# Shaping an antibody against a polyketide cyclase family protein

The target is a protein from Bacilli annotated as "polyketide cyclase/dehydrase and lipid transport".

Target sequence (residues cited without a prefix): MKFSFELKTDATLEQVWGLYEDVNKWFSWESDLEDISLESEFKTGTHGTMKLVGRPQVTFVLESVTTNKEFTNKTIIPSIGEIYFSHEISKIDDKTLVKHSVEFVPLNRKAISEDLGLVSQVFSSVPKSVFSLLEVANG

Starting antibody Fv (prefixes H: and L: for heavy and light chains, each numbered sequentially): VH: QVQLVQSGAEVKKPGASVKVSCETSGYNFTIKSISWVRQAPGHGLEWMGWILSRNGRTNYAQKLQGRVTMTTDTSTSTAYMELRSLRSDDTAVYYCARSEDGEKMKTYWGQGTLVTVSS VL: DIQMTQSPSSVSASVGDRVTITCRASQGSFLDDAWFQHKPGKAPKLLIYAATSLGSGVPSRFSGSGSGTDFTLTISSLQPEDFATYYCQQYHGSRATFGQGTRLEIK

Computed backbone of the complex, before any changes:
């Protein structure tokens, strides 16, 4: 089950990517972020931790990182499933398209309609974070 | 040790505003959020909102949108909550709280500030 | 904002009793439930976070369970210091909501 939000910007791919690859800059655009750290470089396979306001600290892995194209981080919710947070940028005409997505993969079952409320709650901050990201990228 | 010290009790008339301060010490103010919670006499706890001290980003309870403003002053490590257009049902004890980090979470709370709204 | 309904609204119990308090949210969440203890004249105290995890310095007689819309706080053997009001809290999106509270009184 996947939710996505996308916006176009006059910012370049590199301007947006610069805000992704330096996690210390995530505080400027990730909605509720209190703390973030990586165990090594911003690349596929790197593990990190994130703390959002009012929520427990979580661990994640950078499932994929493709410079100037996308990165995806994955969080495992024990006994429940996995959540993928995808961040995609592409060139469309003279603009950059930025697309953020949340995907929930239930453990040992298919997604059902009861999952909608849970996944939409996780997704609820994403559009505001995209607006904030583009505001910072345009400077 | 972490401390949150709030401003003193206030008495206000309906239609006025109140601004409660929450002075923090014993930690780096900029790395945590401050939440505001109130309790009216004979009622339960009501979450009002939070502010990220790092950048001033806020989120407010939906019923308080338009009446509440939360701010910080990094130079004094102080958070503020202002409630406007006061009504008698805004009479409450107002608390500030700092979120805990890491596992084994512990929250830190101010002593509370009584705000009385009466004609 | 969501609604959080606690049951029961109050309970009379004796020292040594097992007490169970339930919390129902109008929308589901992933293990995103907290429980607070509140005594008159004191600040609230975090007991449980992430539905099942004990807060710092919280005795093991307190336990939490549940997921989705339904969450439970259990006190396995009530002690004199446990007489208080108990609140569930959840975040939905970037906003929190408390339940209305459950008052635990001495019988």

All structures and binding changes described here are computational predictions, not experimental observations.

## Around target E34, the V53–P56 loop and I80

Q: What happens with H:S33I in CDR-H1 and L:Y49L in the light framework?

A: The pair is predicted to weaken binding, so the starting design remains the incumbent, the best so far. Isoleucine keeps the backbone hydrogen bond to E34 and the contact with V53, but lacks the hydroxyl that serine offers E34. Nearby, H:W50 and H:L52 both lose contact with target D32. Closer packing of L:L49 against P56 apparently does not compensate.

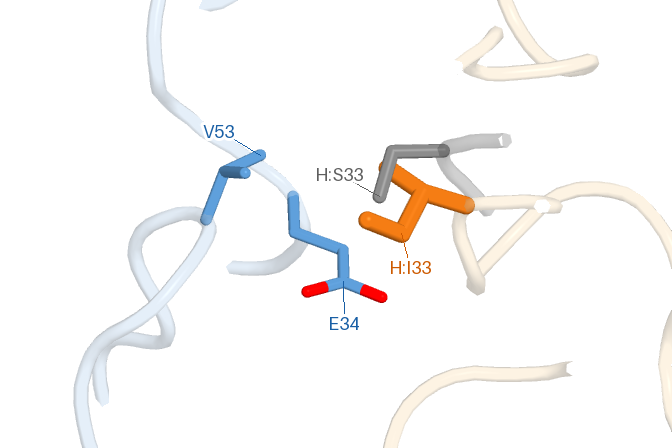
H:S33I beside target E34 and V53, with the old side chain gray, the new one orange and target residues blue. Each close-up shows one of several predicted models, with close polar atoms joined by dashes; the text follows the consensus of the predictions, so the two can differ.

Q: How do H:R54G in CDR-H2 and L:Y91M in CDR-L3 fare?

A: This variant is less likely to bind, by the model, and is dropped. Glycine gives up arginine's packing against F27. Methionine still meets target G54 and adds a backbone hydrogen bond to Q121. The cost may lie in uncovering F27, removing an aromatic ring, or both.

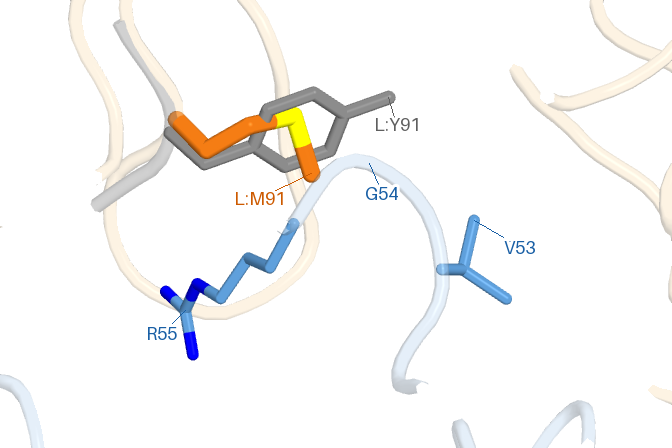
L:Y91M with target V53, G54 and R55.

Q: What about L:F30I and L:D32S, both in CDR-L1?

A: Predicted binding is essentially unchanged, and the incumbent stays. Phenylalanine reaches a hydrophobic patch of I77, I80, I83, F104, L118 and V122, of which isoleucine retains only I77 and L118. Serine forfeits the salt bridge to R55, while L:L31 gains contact with P56. The contacts do not explain why these losses cost so little.

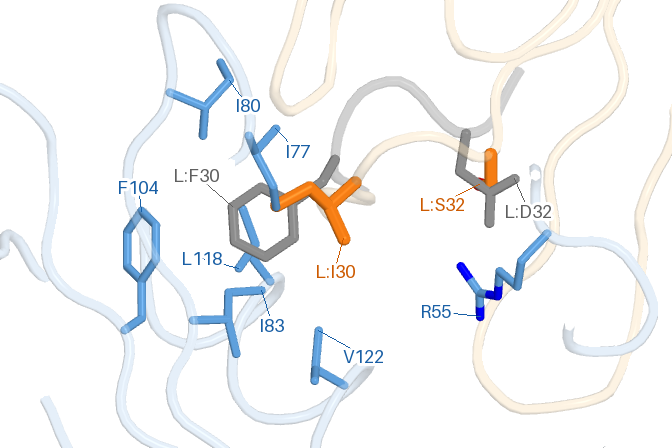
L:F30I and L:D32S with target R55, I77, I80, I83, F104, L118 and V122.

Q: What comes of pairing H:D101S in CDR-H3 with L:Y91W?

A: The modelled interface improves, making this variant the incumbent. Serine rests against K51, whereas aspartate had no stable partner, and tryptophan sits on target G54 as tyrosine did. The antibody shifts, bringing H:I31 onto F27 and letting H:K32 and H:R54 bond to the target backbone. A broad ring plausibly suits the exposed backbone of a glycine, though either substitution could drive the gain.

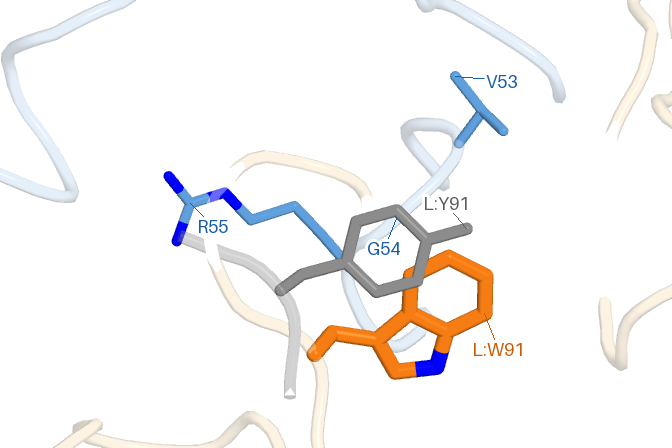
L:Y91W with target V53, G54 and R55.

## The heavy-chain loops facing E34, K51 and V53

Q: How does the incumbent respond to H:S33H with L:D32S?

A: Binding is predicted to weaken sharply, so neither is kept. Histidine still hydrogen-bonds to E34, but CDR-H3 loses its bonds from H:S99 to E34, H:E100 to Q57 and H:G102 to D35. The light-chain serine also loosens contact with P56. Since H:S33I also appeared in a poorer variant, larger residues here may crowd their neighbours.

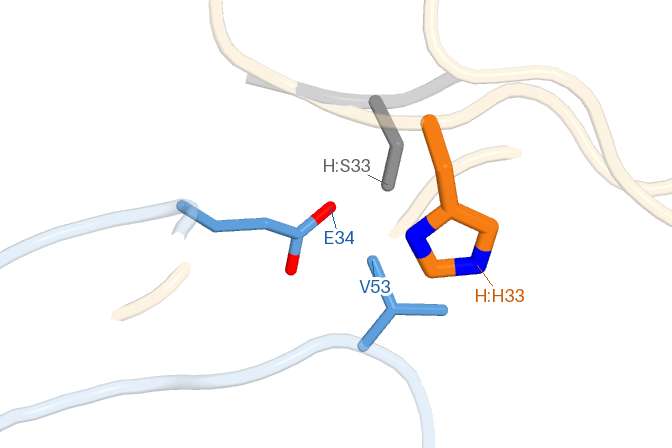
H:S33H with target E34 and V53.

Q: What if CDR-H3 takes H:S99K and H:E100Y?

A: The pair is expected to reduce affinity greatly, and the incumbent stands. Serine's hydrogen bond to E34 disappears, as does glutamate's to the Q57 backbone. Lysine merely grazes K51, another positive residue, and tyrosine finds no lasting partner. Both larger side chains seem poorly placed to replace those polar links.

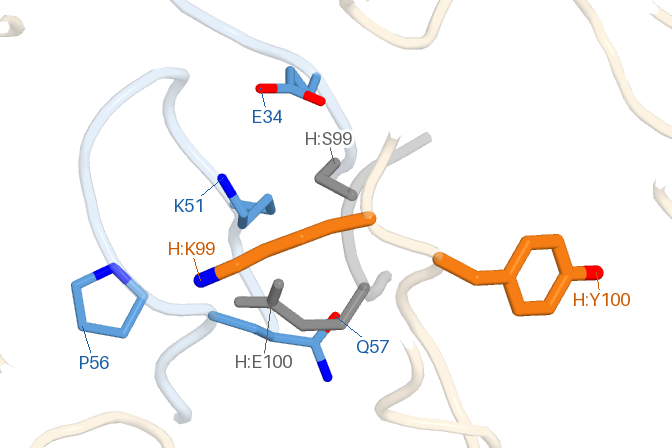
H:S99K and H:E100Y with target E34, K51, P56 and Q57.

Q: What is the effect of H:W50L in CDR-H2 with L:G93T in CDR-L3?

A: The modelled interface deteriorates badly, and the variant is discarded. Leucine preserves tryptophan's contact with V53, while threonine loses glycine's faint touch on Q121. Elsewhere, hydrogen bonds to E34, D35 and Q57 vanish, although one forms to Q121. Tryptophan's bulk or glycine's flexibility may help position the surrounding loops.

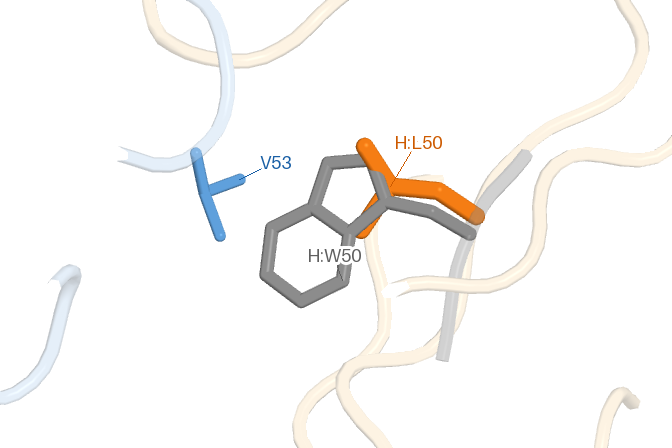
H:W50L with target V53.

Q: Where do H:I31D in CDR-H1 and L:A50R in CDR-L2 lead?

A: Expected affinity stays about level, so the incumbent is retained. Arginine keeps alanine's contact with P56 and bonds to the Q57 backbone, but aspartate abandons isoleucine's packing on F27. As the pose shifts, H:K32 and H:R54 lose bonds to the target backbone while H:W50 and H:L52 gain packing. The changes appear to cancel.

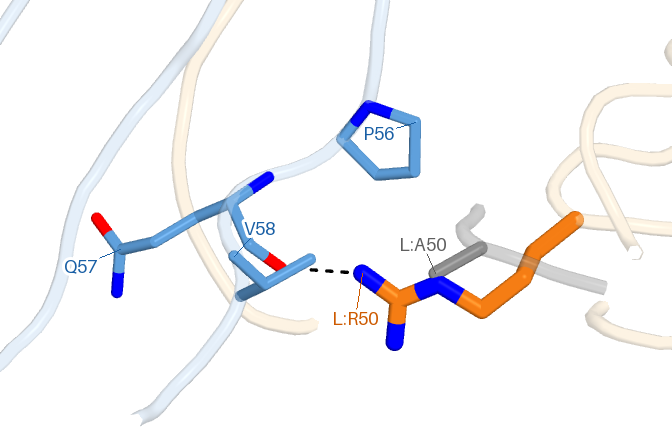
L:A50R with target P56, Q57 and V58.

Q: How about H:S99E together with L:S29V in CDR-L1?

A: This combination is predicted to impair binding and is set aside. Glutamate makes a salt bridge with K51, but replaces serine's hydrogen bond to E34 with a nearby like charge. CDR-H3 again loses the bonds made by H:E100 and H:G102, and valine loses serine's slight contact with L118 and Q121. With both charges now tried, H:99 seems to prefer a small, neutral residue.

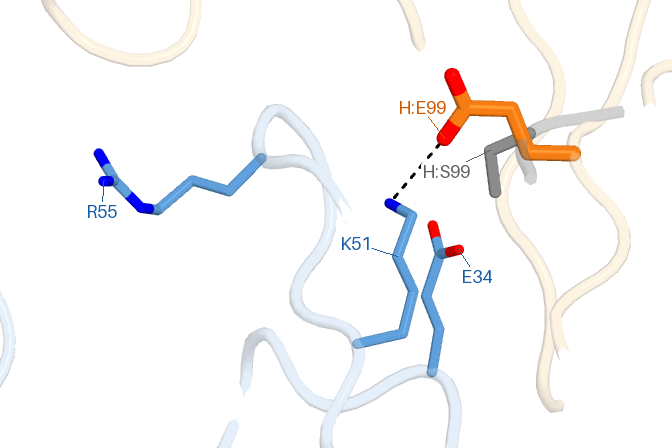
H:S99E with target E34, K51 and R55.

## CDR-H2 and the light chain, around F27 and Q121

Q: What follows from H:R54V plus L:H92Y in CDR-L3?

A: The pair is predicted to strengthen binding, and both join the incumbent. Histidine only brushed Q121, whereas tyrosine lies along S120, Q121 and S124 and hydrogen-bonds to S120. Valine sacrifices arginine's bonds to the target backbone but, unlike the earlier glycine, still covers F27. The pose adjusts, returning H:W50 and H:L52 to target D32. Better packing may outweigh the lost bonds, though neither substitution is tested alone.

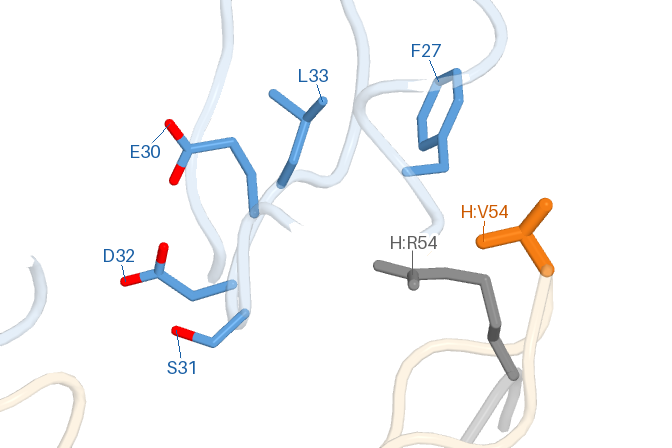
H:R54V with target F27, E30, S31, D32 and L33.

Q: What do H:L52K in CDR-H2 and L:D32I do?

A: By the model, this variant is far less likely to bind, and it is not adopted. Leucine packs across target D32, L33, E34 and V53, while lysine keeps only the V53 packing and bonds to the backbone of target L33. Isoleucine touches P56 where aspartate touched R55. The antibody takes a different pose, perhaps because a charged group fits poorly in leucine's snug site.

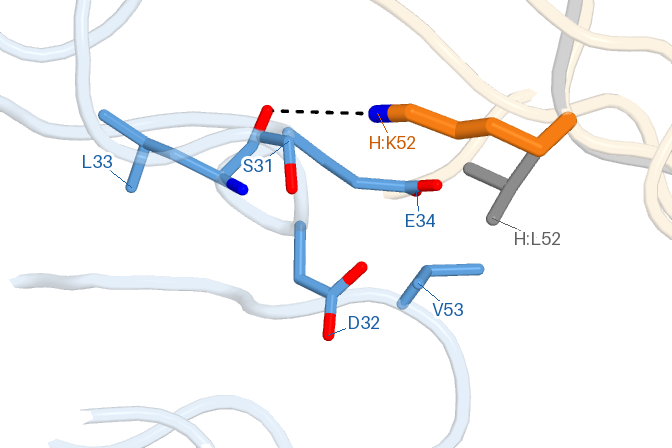
H:L52K with target S31, D32, L33, E34 and V53, the old binder overlaid on the new pose.

Q: How do L:Y49H and L:Y92E play out?

A: They are predicted to impair binding severely, leaving the incumbent in place. Histidine still meets P56, but glutamate holds only Q121, losing tyrosine's contacts with S120 and S124. L:S29 and L:L31 also come away from L118. This fits the idea that the target helix favors a large ring at L:92.

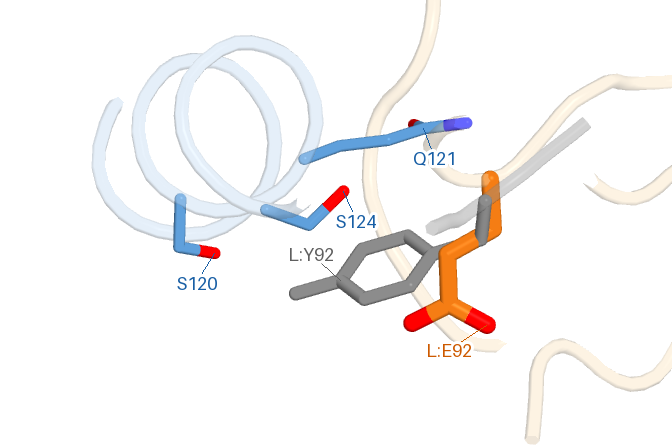
L:Y92E with target S120, Q121 and S124.

Q: What happens when H:N59E in CDR-H2 accompanies L:F30I?

A: The pair is expected to enhance affinity and gives a new incumbent. Glutamate turns asparagine's marginal contact with K128 into a salt bridge, and H:R98 gains one with E34, although L:Y92 loses a hydrogen bond to S120. In this background phenylalanine packs only against I80, as does isoleucine. Charge pairing is therefore the likelier explanation, but it is not isolated.

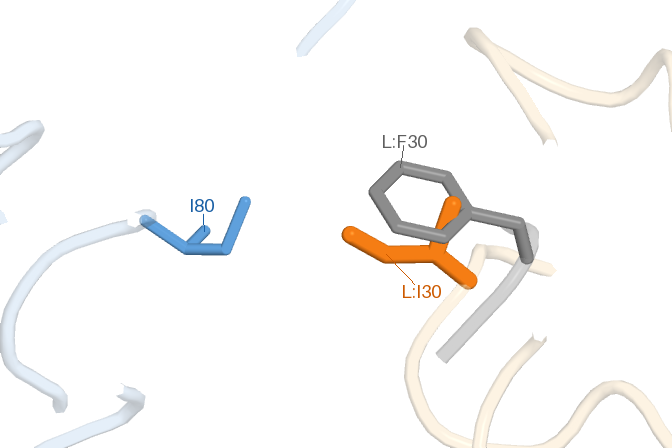
L:F30I with target I80.

Q: What results from L:Y49L with L:W91R?

A: Binding is predicted to weaken drastically, and the incumbent holds. Tyrosine had covered P56, while tryptophan spanned target V53, G54 and R55. The model cannot place this variant reliably, so its contacts are unknown. Removing both rings and introducing a positive charge near R55 are plausible causes.

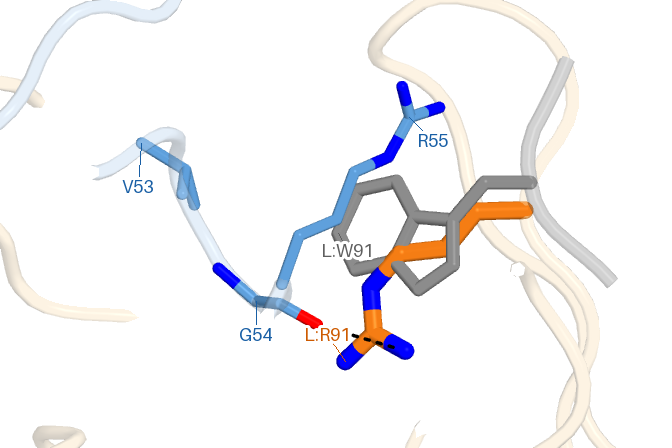
L:W91R with target V53, G54 and R55.

## The whole interface

The best design carries H:R54V, H:N59E, H:D101S, L:F30I, L:Y91W and L:H92Y. By the model, it is far more likely to bind than the starting antibody, and its interface is predicted with confidence.

Its sequence: VH: QVQLVQSGAEVKKPGASVKVSCETSGYNFTIKSISWVRQAPGHGLEWMGWILSVNGRTEYAQKLQGRVTMTTDTSTSTAYMELRSLRSDDTAVYYCARSESGEKMKTYWGQGTLVTVSS VL: DIQMTQSPSSVSASVGDRVTITCRASQGSILDDAWFQHKPGKAPKLLIYAATSLGSGVPSRFSGSGSGTDFTLTISSLQPEDFATYYCQQWYGSRATFGQGTRLEIK

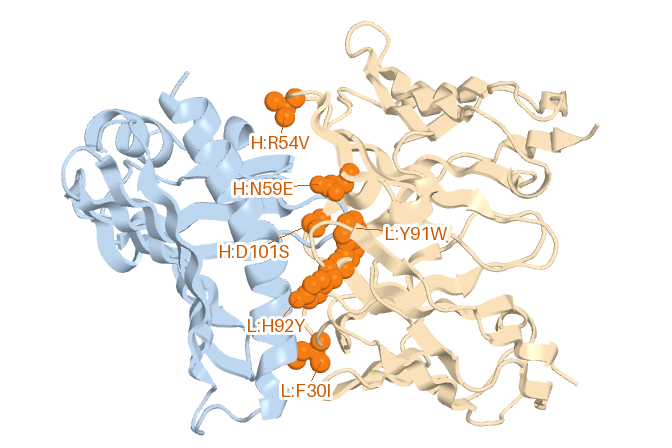
The final complex, with the target pale blue, the binder pale orange and side chains that differ from the start as orange spheres.

Because substitutions came in pairs, the preferences of single positions remain inferences. On the light chain, the predictions favor aromatic rings: tryptophan at L:91 over target V53–R55, tyrosine at L:92 along S120–S124, and tyrosine at L:49 on P56. Isoleucine suffices at L:30 against I80.

On the heavy chain, they favor hydrophobic packing by H:W50 and H:L52 around target D32 and V53, with H:V54 covering F27. An acid at H:59 complements K128, while small serines at H:33, H:99 and H:101 suit the polar surface of E34, K51 and Q57.

The predictions argue against bulk at H:33 or L:93, against shrinking H:W50, and against charged side chains at H:52, H:99, L:91 or L:92.